# Mutating a minibinder against a DUF1858 protein

The target is a DUF1858 domain-containing protein from the Microgenomates group.

Target sequence: MDKKKSSVSRKSPYLITKKDLIADIVQKSPRAIELLAEYGLYCVSCPLNQFDNLETGSKIHGMTENETGDMIKEINLQLMKEAKDKSK

Starting binder sequence: SPERLLQRIINVGTAAYNMAVDLLRKGRRKRRLIQFLIHFLQNLIRLMRRFRLSREQREFIRAMERIVRELRRAQ

Predicted complex (target, then binder):
Amino acid sequence: MDKKKSSVSRKSPYLITKKDLIADIVQKSPRAIELLAEYGLYCVSCPLNQFDNLETGSKIHGMTENETGDMIKEINLQLMKEAKDKSK
Amino acid sequence: SPERLLQRIINVGTAAYNMAVDLLRKGRRKRRLIQFLIHFLQNLIRLMRRFRLSREQREFIRAMERIVRELRRAQ
């Protein structure tokens, strides 16, 4: 029974890096913004500049370099998992 | 150039606006995402007002202001 592979024409999800501008992530990966907000990058009283990169924005929010790196890894793993789960 | 920067701001604002519409239509109460979008849109509105704007671009600001009010009600 030959099943067509669905991965042939499928693009990988946009993965984020610490150098990405937050504004660019909003355009390229709305799902990543949802995940970033849940990990605490939302700004209740933080002066997050939409043209800051993730590294700067995370620092302003009080995250260490290690915490920022761990957050990015976890978000990218979730994005890749969701891209693979496109089969029903 | 100021024109290119303004167009980039509008493109980013459109993406954030669409996220807000989708959030509100689905009725999901993602409090942290709502707060992010409110702040993000308000900052873009402030930034756009520093430019000389067309009538259509001023209408875009009004649309963003309207969605911010809806997001605040959804908090």

All structures and binding effects here are computed rather than measured, so they may be mistaken.

## Helix 1 beside target Ala23 and Gln27

The first mutant, N11D, changes binder Asn11, which only grazes target Gln27. Computed binding goes up. Asp11 makes the same marginal contact, and binder Arg8 loses its contact with target Phe51, so the contacts do not explain the gain. This mutant becomes the template, the best design so far, on which the next mutation is made.

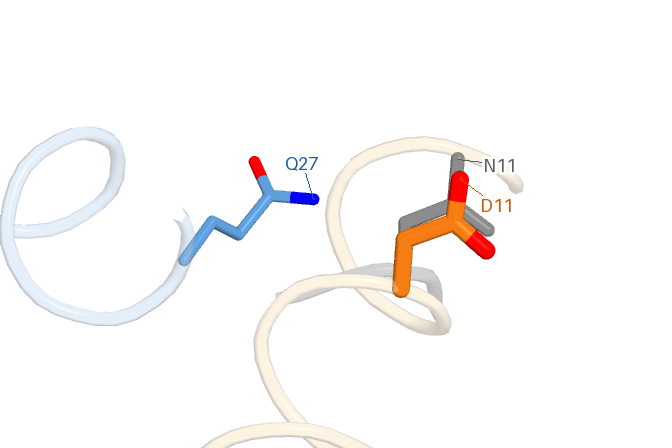
N11D beside target Gln27, with the old side chain in gray, the new one in orange and the target in blue. Only one of the repeated predictions is pictured each time, with dashes for its possible hydrogen bonds; the text follows the consensus of the predictions, so the two can differ.

V12L lengthens binder Val12, which rests against target Ala23 and Gln27. Computed binding goes down, and the template keeps valine. Leu12 reaches the same residues and finds no new partner, which suggests that its extra carbon is hard to accommodate.

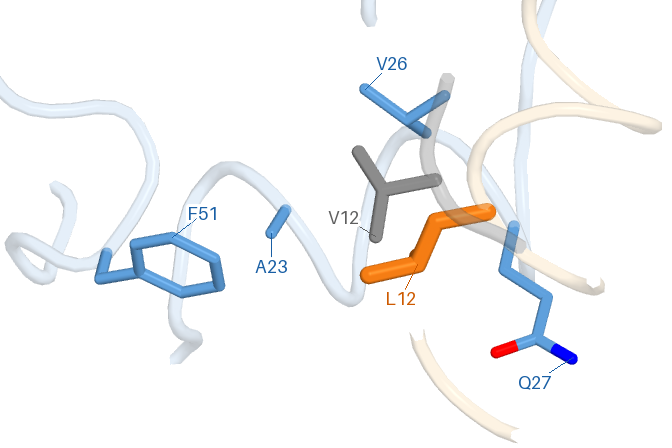
V12L with target Ala23, Val26, Gln27 and Phe51.

## The hydrophobic patch around target Val26

Binder Phe36, on helix 2, lies against target Val26, Ile33 and Tyr42. With F36L, computed binding goes down sharply. Leu36 keeps target Ile33 but trades Val26 and Tyr42 for Ala37 and Val44, while binder Gln35 also leaves target Tyr42. The broad aromatic ring probably spans this patch in a way that leucine cannot.

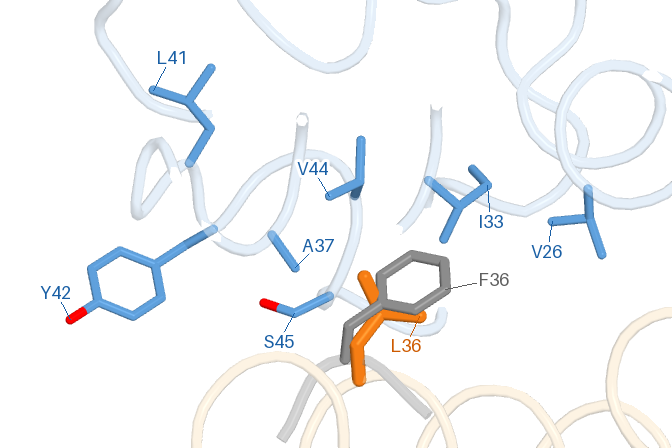
F36L among target Val26, Ile33, Ala37, Tyr42 and Val44.

F40L makes the same substitution one turn along, where binder Phe40 contacts target Val26 and Asn49. Computed binding hardly moves, and the mutation is not kept. Leu40 touches target Val26 and Cys43, and binder Gln35 loses target Tyr42. In this template, a fairly large aliphatic side chain seems able to stand in for the ring.

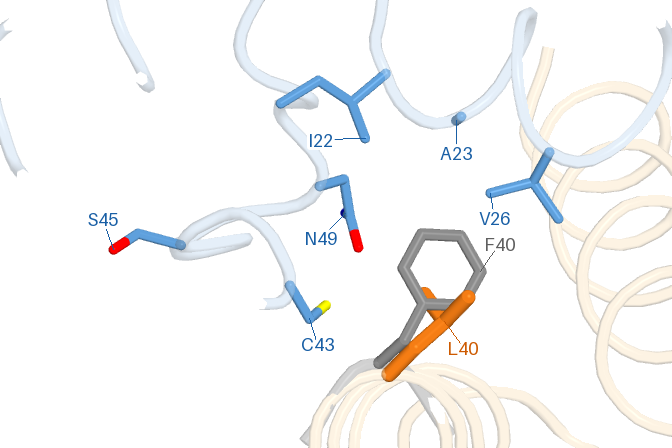
F40L with target Ile22, Val26, Cys43 and Asn49.

V12E puts a carboxylate where binder Val12 meets target Ala23 and Gln27. Computed binding goes down steeply. The mutant cannot be placed reliably on the target, so there are no new contacts to read. A plausible cause is the cost of burying a charge, perhaps compounded by repulsion from nearby target Asp24.

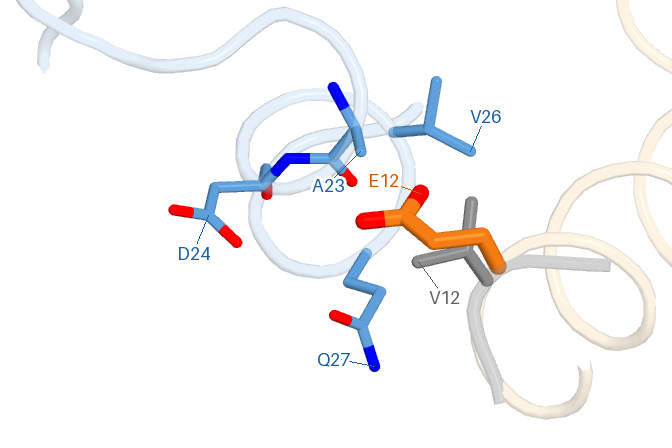
V12E laid onto the template's pose, with target Ala23, Asp24, Val26 and Gln27.

In F40Q, a polar amide replaces the binder ring that touches target Val26 and Asn49. This sends computed binding far down, and the modelled complex is too uncertain to assign contacts to Gln40. Since the similarly sized leucine is tolerated, polarity is the likely problem: an amide gives up favorable interactions with water when it enters a nonpolar site.

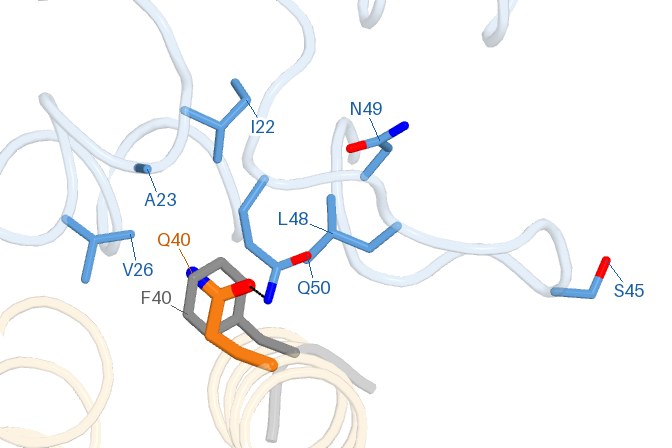
F40Q with target Ile22, Val26, Leu48, Asn49 and Gln50.

## Helix 2, from target Gln50 to Ile33

L44N changes binder Leu44, which has no consistent contact with the target. Computed binding goes up, and L44N joins N11D in the template. Asn44 only brushes target Gln50, but contacts appear elsewhere: binder Arg8 with target Phe51, binder Gln35 with target Val44, and binder Phe40 with target Gln50. A small polar residue may suit the neighboring glutamine and let the binder settle differently.

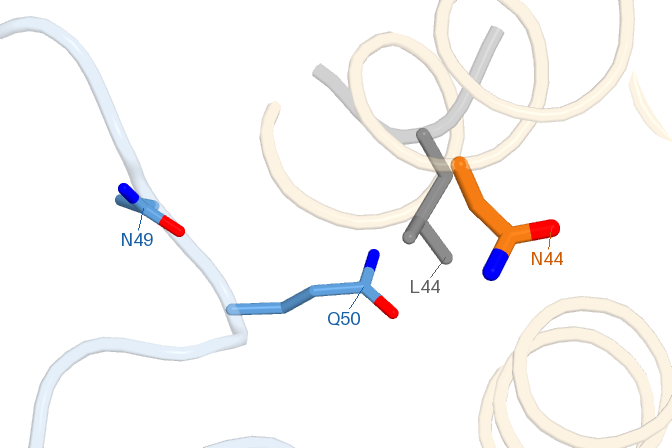
L44N near target Asn49 and Gln50.

F36L is now made on the updated template, where binder Phe36 still contacts target Val26, Ile33 and Tyr42. Once again computed binding goes down by a wide margin. Leu36 touches target Ile33, Ala37 and Tyr42, and binder Phe40 picks up Ile33, while binder Gln35 and Leu47 lose target Val44 and Gln50, respectively. Both F36L mutants lose the contact from this position to target Val26, so the ring's reach across the patch probably matters more than touching Tyr42 alone.

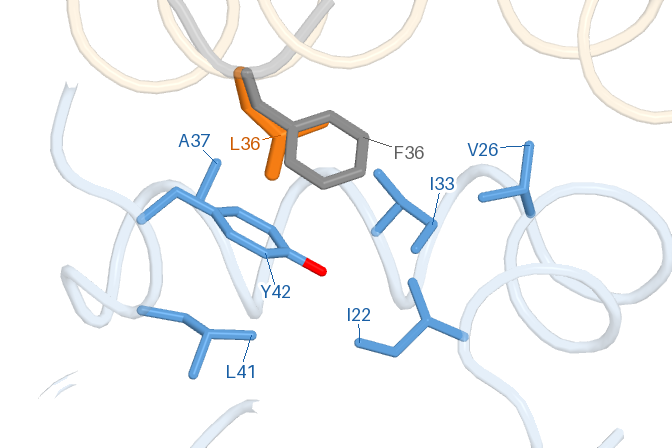
F36L with target Ile22, Val26, Ile33, Ala37 and Tyr42.

## The middle of helix 1

T14I replaces binder Thr14, which has no regular partner on the target. Computed binding stays level, and threonine remains. Ile14 does not engage the target either, and binder Gln35 loses target Val44. The added hydrophobic surface apparently has nothing on the target to cover.

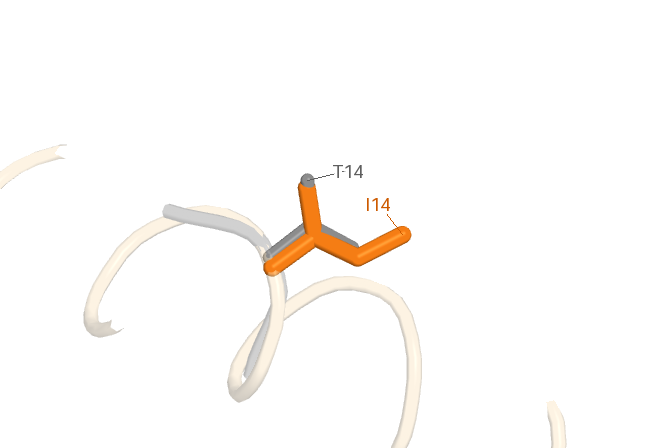
T14I, with no target residue close enough to be drawn.

A16L enlarges binder Ala16, whose methyl group just reaches target Val26. Up goes computed binding, and the template now carries N11D+A16L+L44N. Leu16 sits against target Val26, probably filling space that alanine leaves empty. Binder Phe40 gives up Val26 and now lies among target Ile22, Tyr42, Leu48, Asn49 and Gln50. Binder Val12 gains target Gln50, and binder His39 gains target Cys46 and a hydrogen bond to the backbone of target Leu48, while binder Gln35 and His39 both leave target Val44. This rearrangement may contribute too.

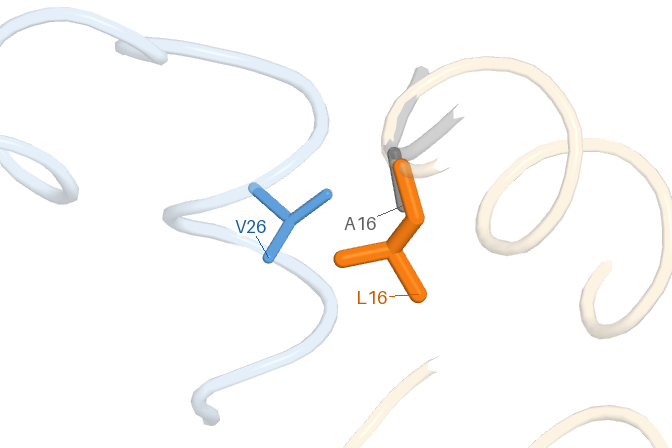
A16L beside target Val26.

## The target loop from Tyr42 to Phe51

F40I puts a beta-branched side chain in place of binder Phe40, which touches target Ile22, Tyr42, Leu48, Asn49 and Gln50. Computed binding goes down. Ile40 retains only Gln50. Binder Asn43 gains a hydrogen bond to that glutamine, but binder Leu5, Phe36 and His39 lose target Phe51, Val26 and Cys46, respectively. Isoleucine carries its bulk near the backbone and probably cannot fill the space the ring occupies.

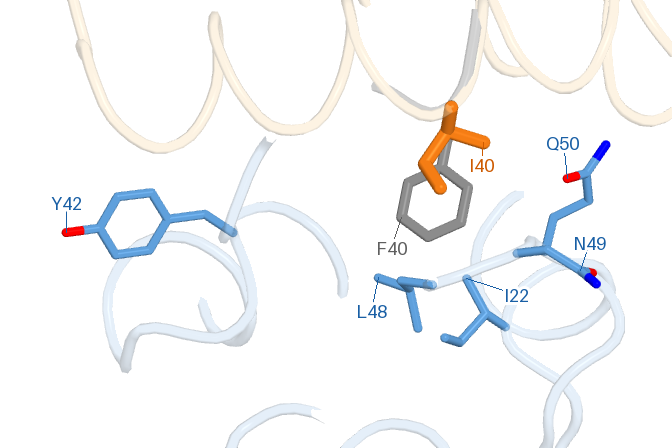
F40I among target Ile22, Tyr42, Leu48, Asn49 and Gln50.

Binder Ile9, on helix 1, leans on target Phe51, and I9W gives it a large indole ring. The mutation takes computed binding down. Trp9 contacts both target Gln50 and Phe51, and binder His39 gains target Cys43. However, binder Leu47 loses Gln50, and binder Asn43 exchanges its hydrogen bond to the Gln50 backbone for another to the same residue. The indole may crowd the place where helix 2 meets this loop, outweighing its own added contact.

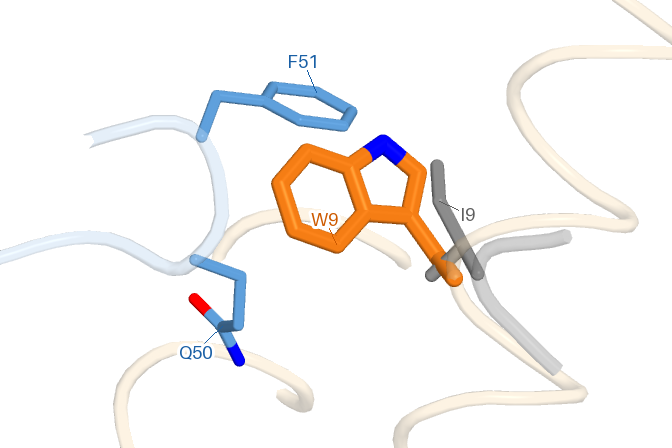
I9W beside target Gln50 and Phe51.

## The start of helix 2 and target Glu38

R32E reverses the charge of binder Arg32, which lies along target Ala37, Glu38 and Gly40 and hydrogen-bonds to the Glu38 backbone. Computed binding is essentially unchanged, so arginine stays. Glu32 keeps only target Ala37. The arginine's other contacts seem to contribute little, possibly because water can readily replace them.

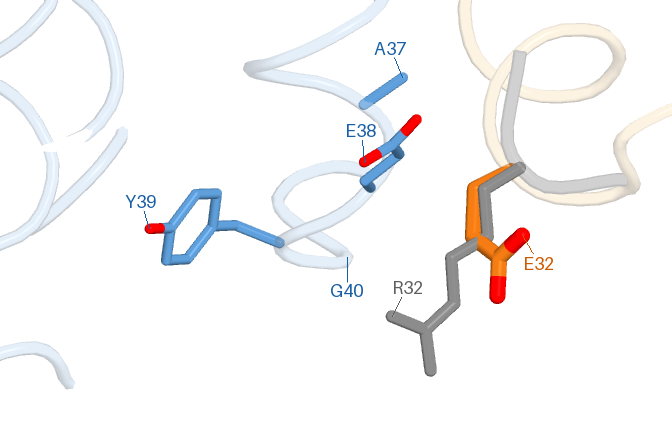
R32E with target Ala37, Glu38, Tyr39 and Gly40.

## Both helices around target Val26 and Gln50

F40V shortens binder Phe40 in its site among target Ile22, Tyr42, Leu48, Asn49 and Gln50. Computed binding goes down a long way. Val40 scarcely reaches Gln50. Binder Val12 gains target Val26, but binder Phe36 loses it, and binder Asn43 loses target Asn49. Together, the mutants at position 40 suggest a need for nonpolar reach, with valine falling further short than isoleucine. Leucine's neutral result comes from an earlier template and may not carry over to this one.

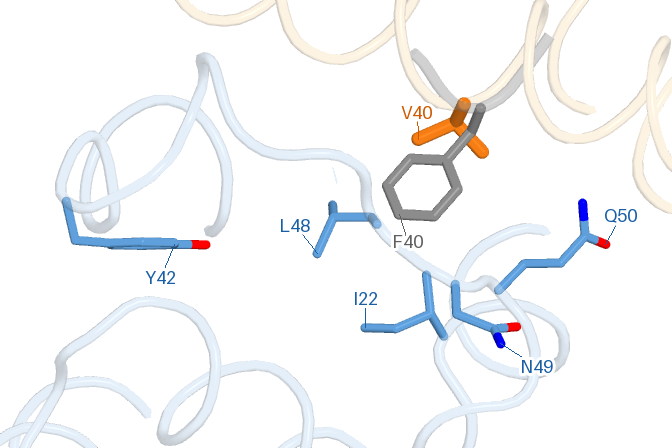
F40V among target Ile22, Tyr42, Leu48, Asn49 and Gln50.

L16I swaps binder Leu16, which rests on target Val26, for its isomer. With this change computed binding goes down. Ile16 still touches Val26, but binder Phe36 no longer does, and binder Leu5 and Arg32 lose target Phe51 and Gly40, respectively. Binder Arg28 forms a salt bridge with target Glu34 while approaching the like-charged target Arg31. Shape is the likely difference, since branching next to the backbone may alter the fit and is less favorable in a helix.

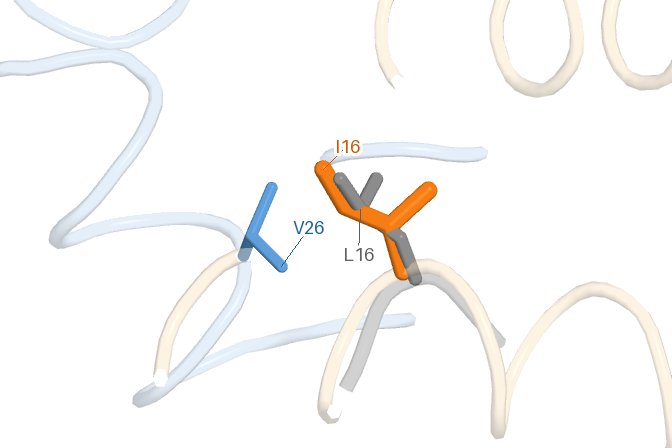
L16I beside target Val26.

V12Y introduces a phenol ring at binder Val12, now in contact with target Ala23, Gln27 and Gln50. Computed binding goes down heavily. Tyr12 keeps Ala23 and Gln50 but loses Gln27. Along helix 1, binder Leu5 and Arg8 lose target Phe51, and binder Ala15 loses target Val26. A salt bridge from binder Arg28 to target Glu34 and a contact from binder Phe36 to target Ile22 do not compensate. As with leucine, the site appears too tight, and tyrosine may wedge the helix away.

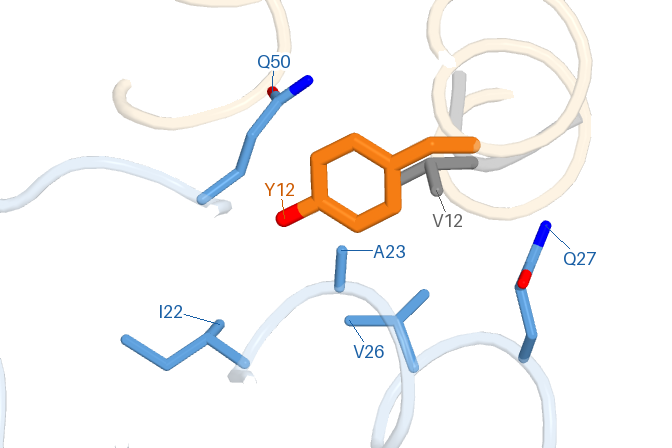
V12Y with target Ile22, Ala23, Val26, Gln27 and Gln50.

L47S places a small hydroxyl-bearing residue at binder Leu47, which lies against target Gln50 and Phe51. Computed binding holds steady, and the template keeps leucine. Ser47 hydrogen-bonds to target Gln50, and binder Gln35 to target Tyr42, while binder Leu5, Val12 and Arg32 lose target Phe51, Gln50 and Gly40, respectively. The new polar interactions may roughly offset the lost packing.

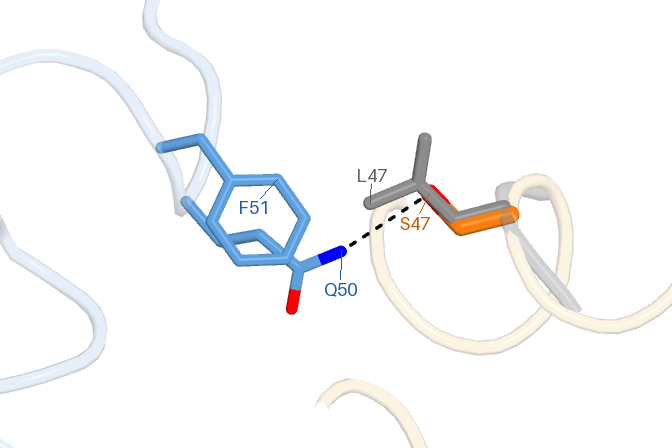
L47S beside target Gln50 and Phe51.

## The whole interface

The best design overall is N11D+A16L+L44N. Its computed binding is far above that of the starting design, and its interface is predicted with confidence.

Final binder sequence: SPERLLQRIIDVGTALYNMAVDLLRKGRRKRRLIQFLIHFLQNNIRLMRRFRLSREQREFIRAMERIVRELRRAQ

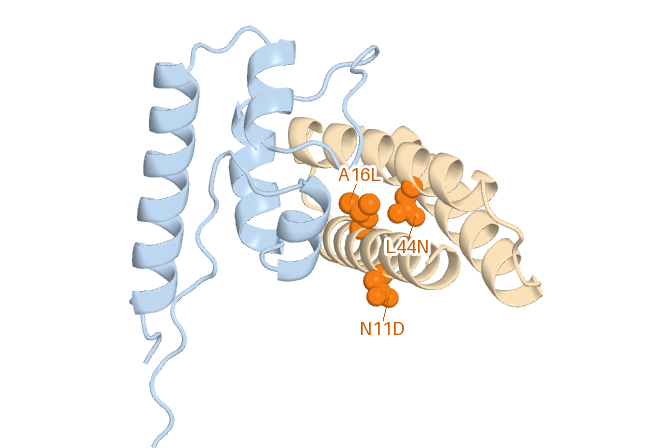
The final complex, with the target in pale blue, the binder in pale orange and the side chains that differ from the start as orange spheres.

The predictions favor a closely fitted hydrophobic center, carried by binder positions 12, 16, 36 and 40. Position 12 does best with a small nonpolar valine against target Ala23 and Gln27. At position 16, leucine serves better than alanine or isoleucine against target Val26. Position 36 favors a phenylalanine spanning target Val26, Ile33 and Tyr42. Position 40 favors a long nonpolar side chain, with phenylalanine reaching target Ile22 and the loop around Leu48.

Around this center, the predictions favor aspartate at binder position 11, for unclear reasons, and asparagine at 44, which hydrogen-bonds to target Gln50 in the final model. Binder positions 14, 32 and 47 each tolerate the one substitution tried. To preserve computed binding, avoid extra bulk at binder positions 9 and 12, a negative charge at 12, leucine at 36, isoleucine at 16, and polar or beta-branched side chains at 40.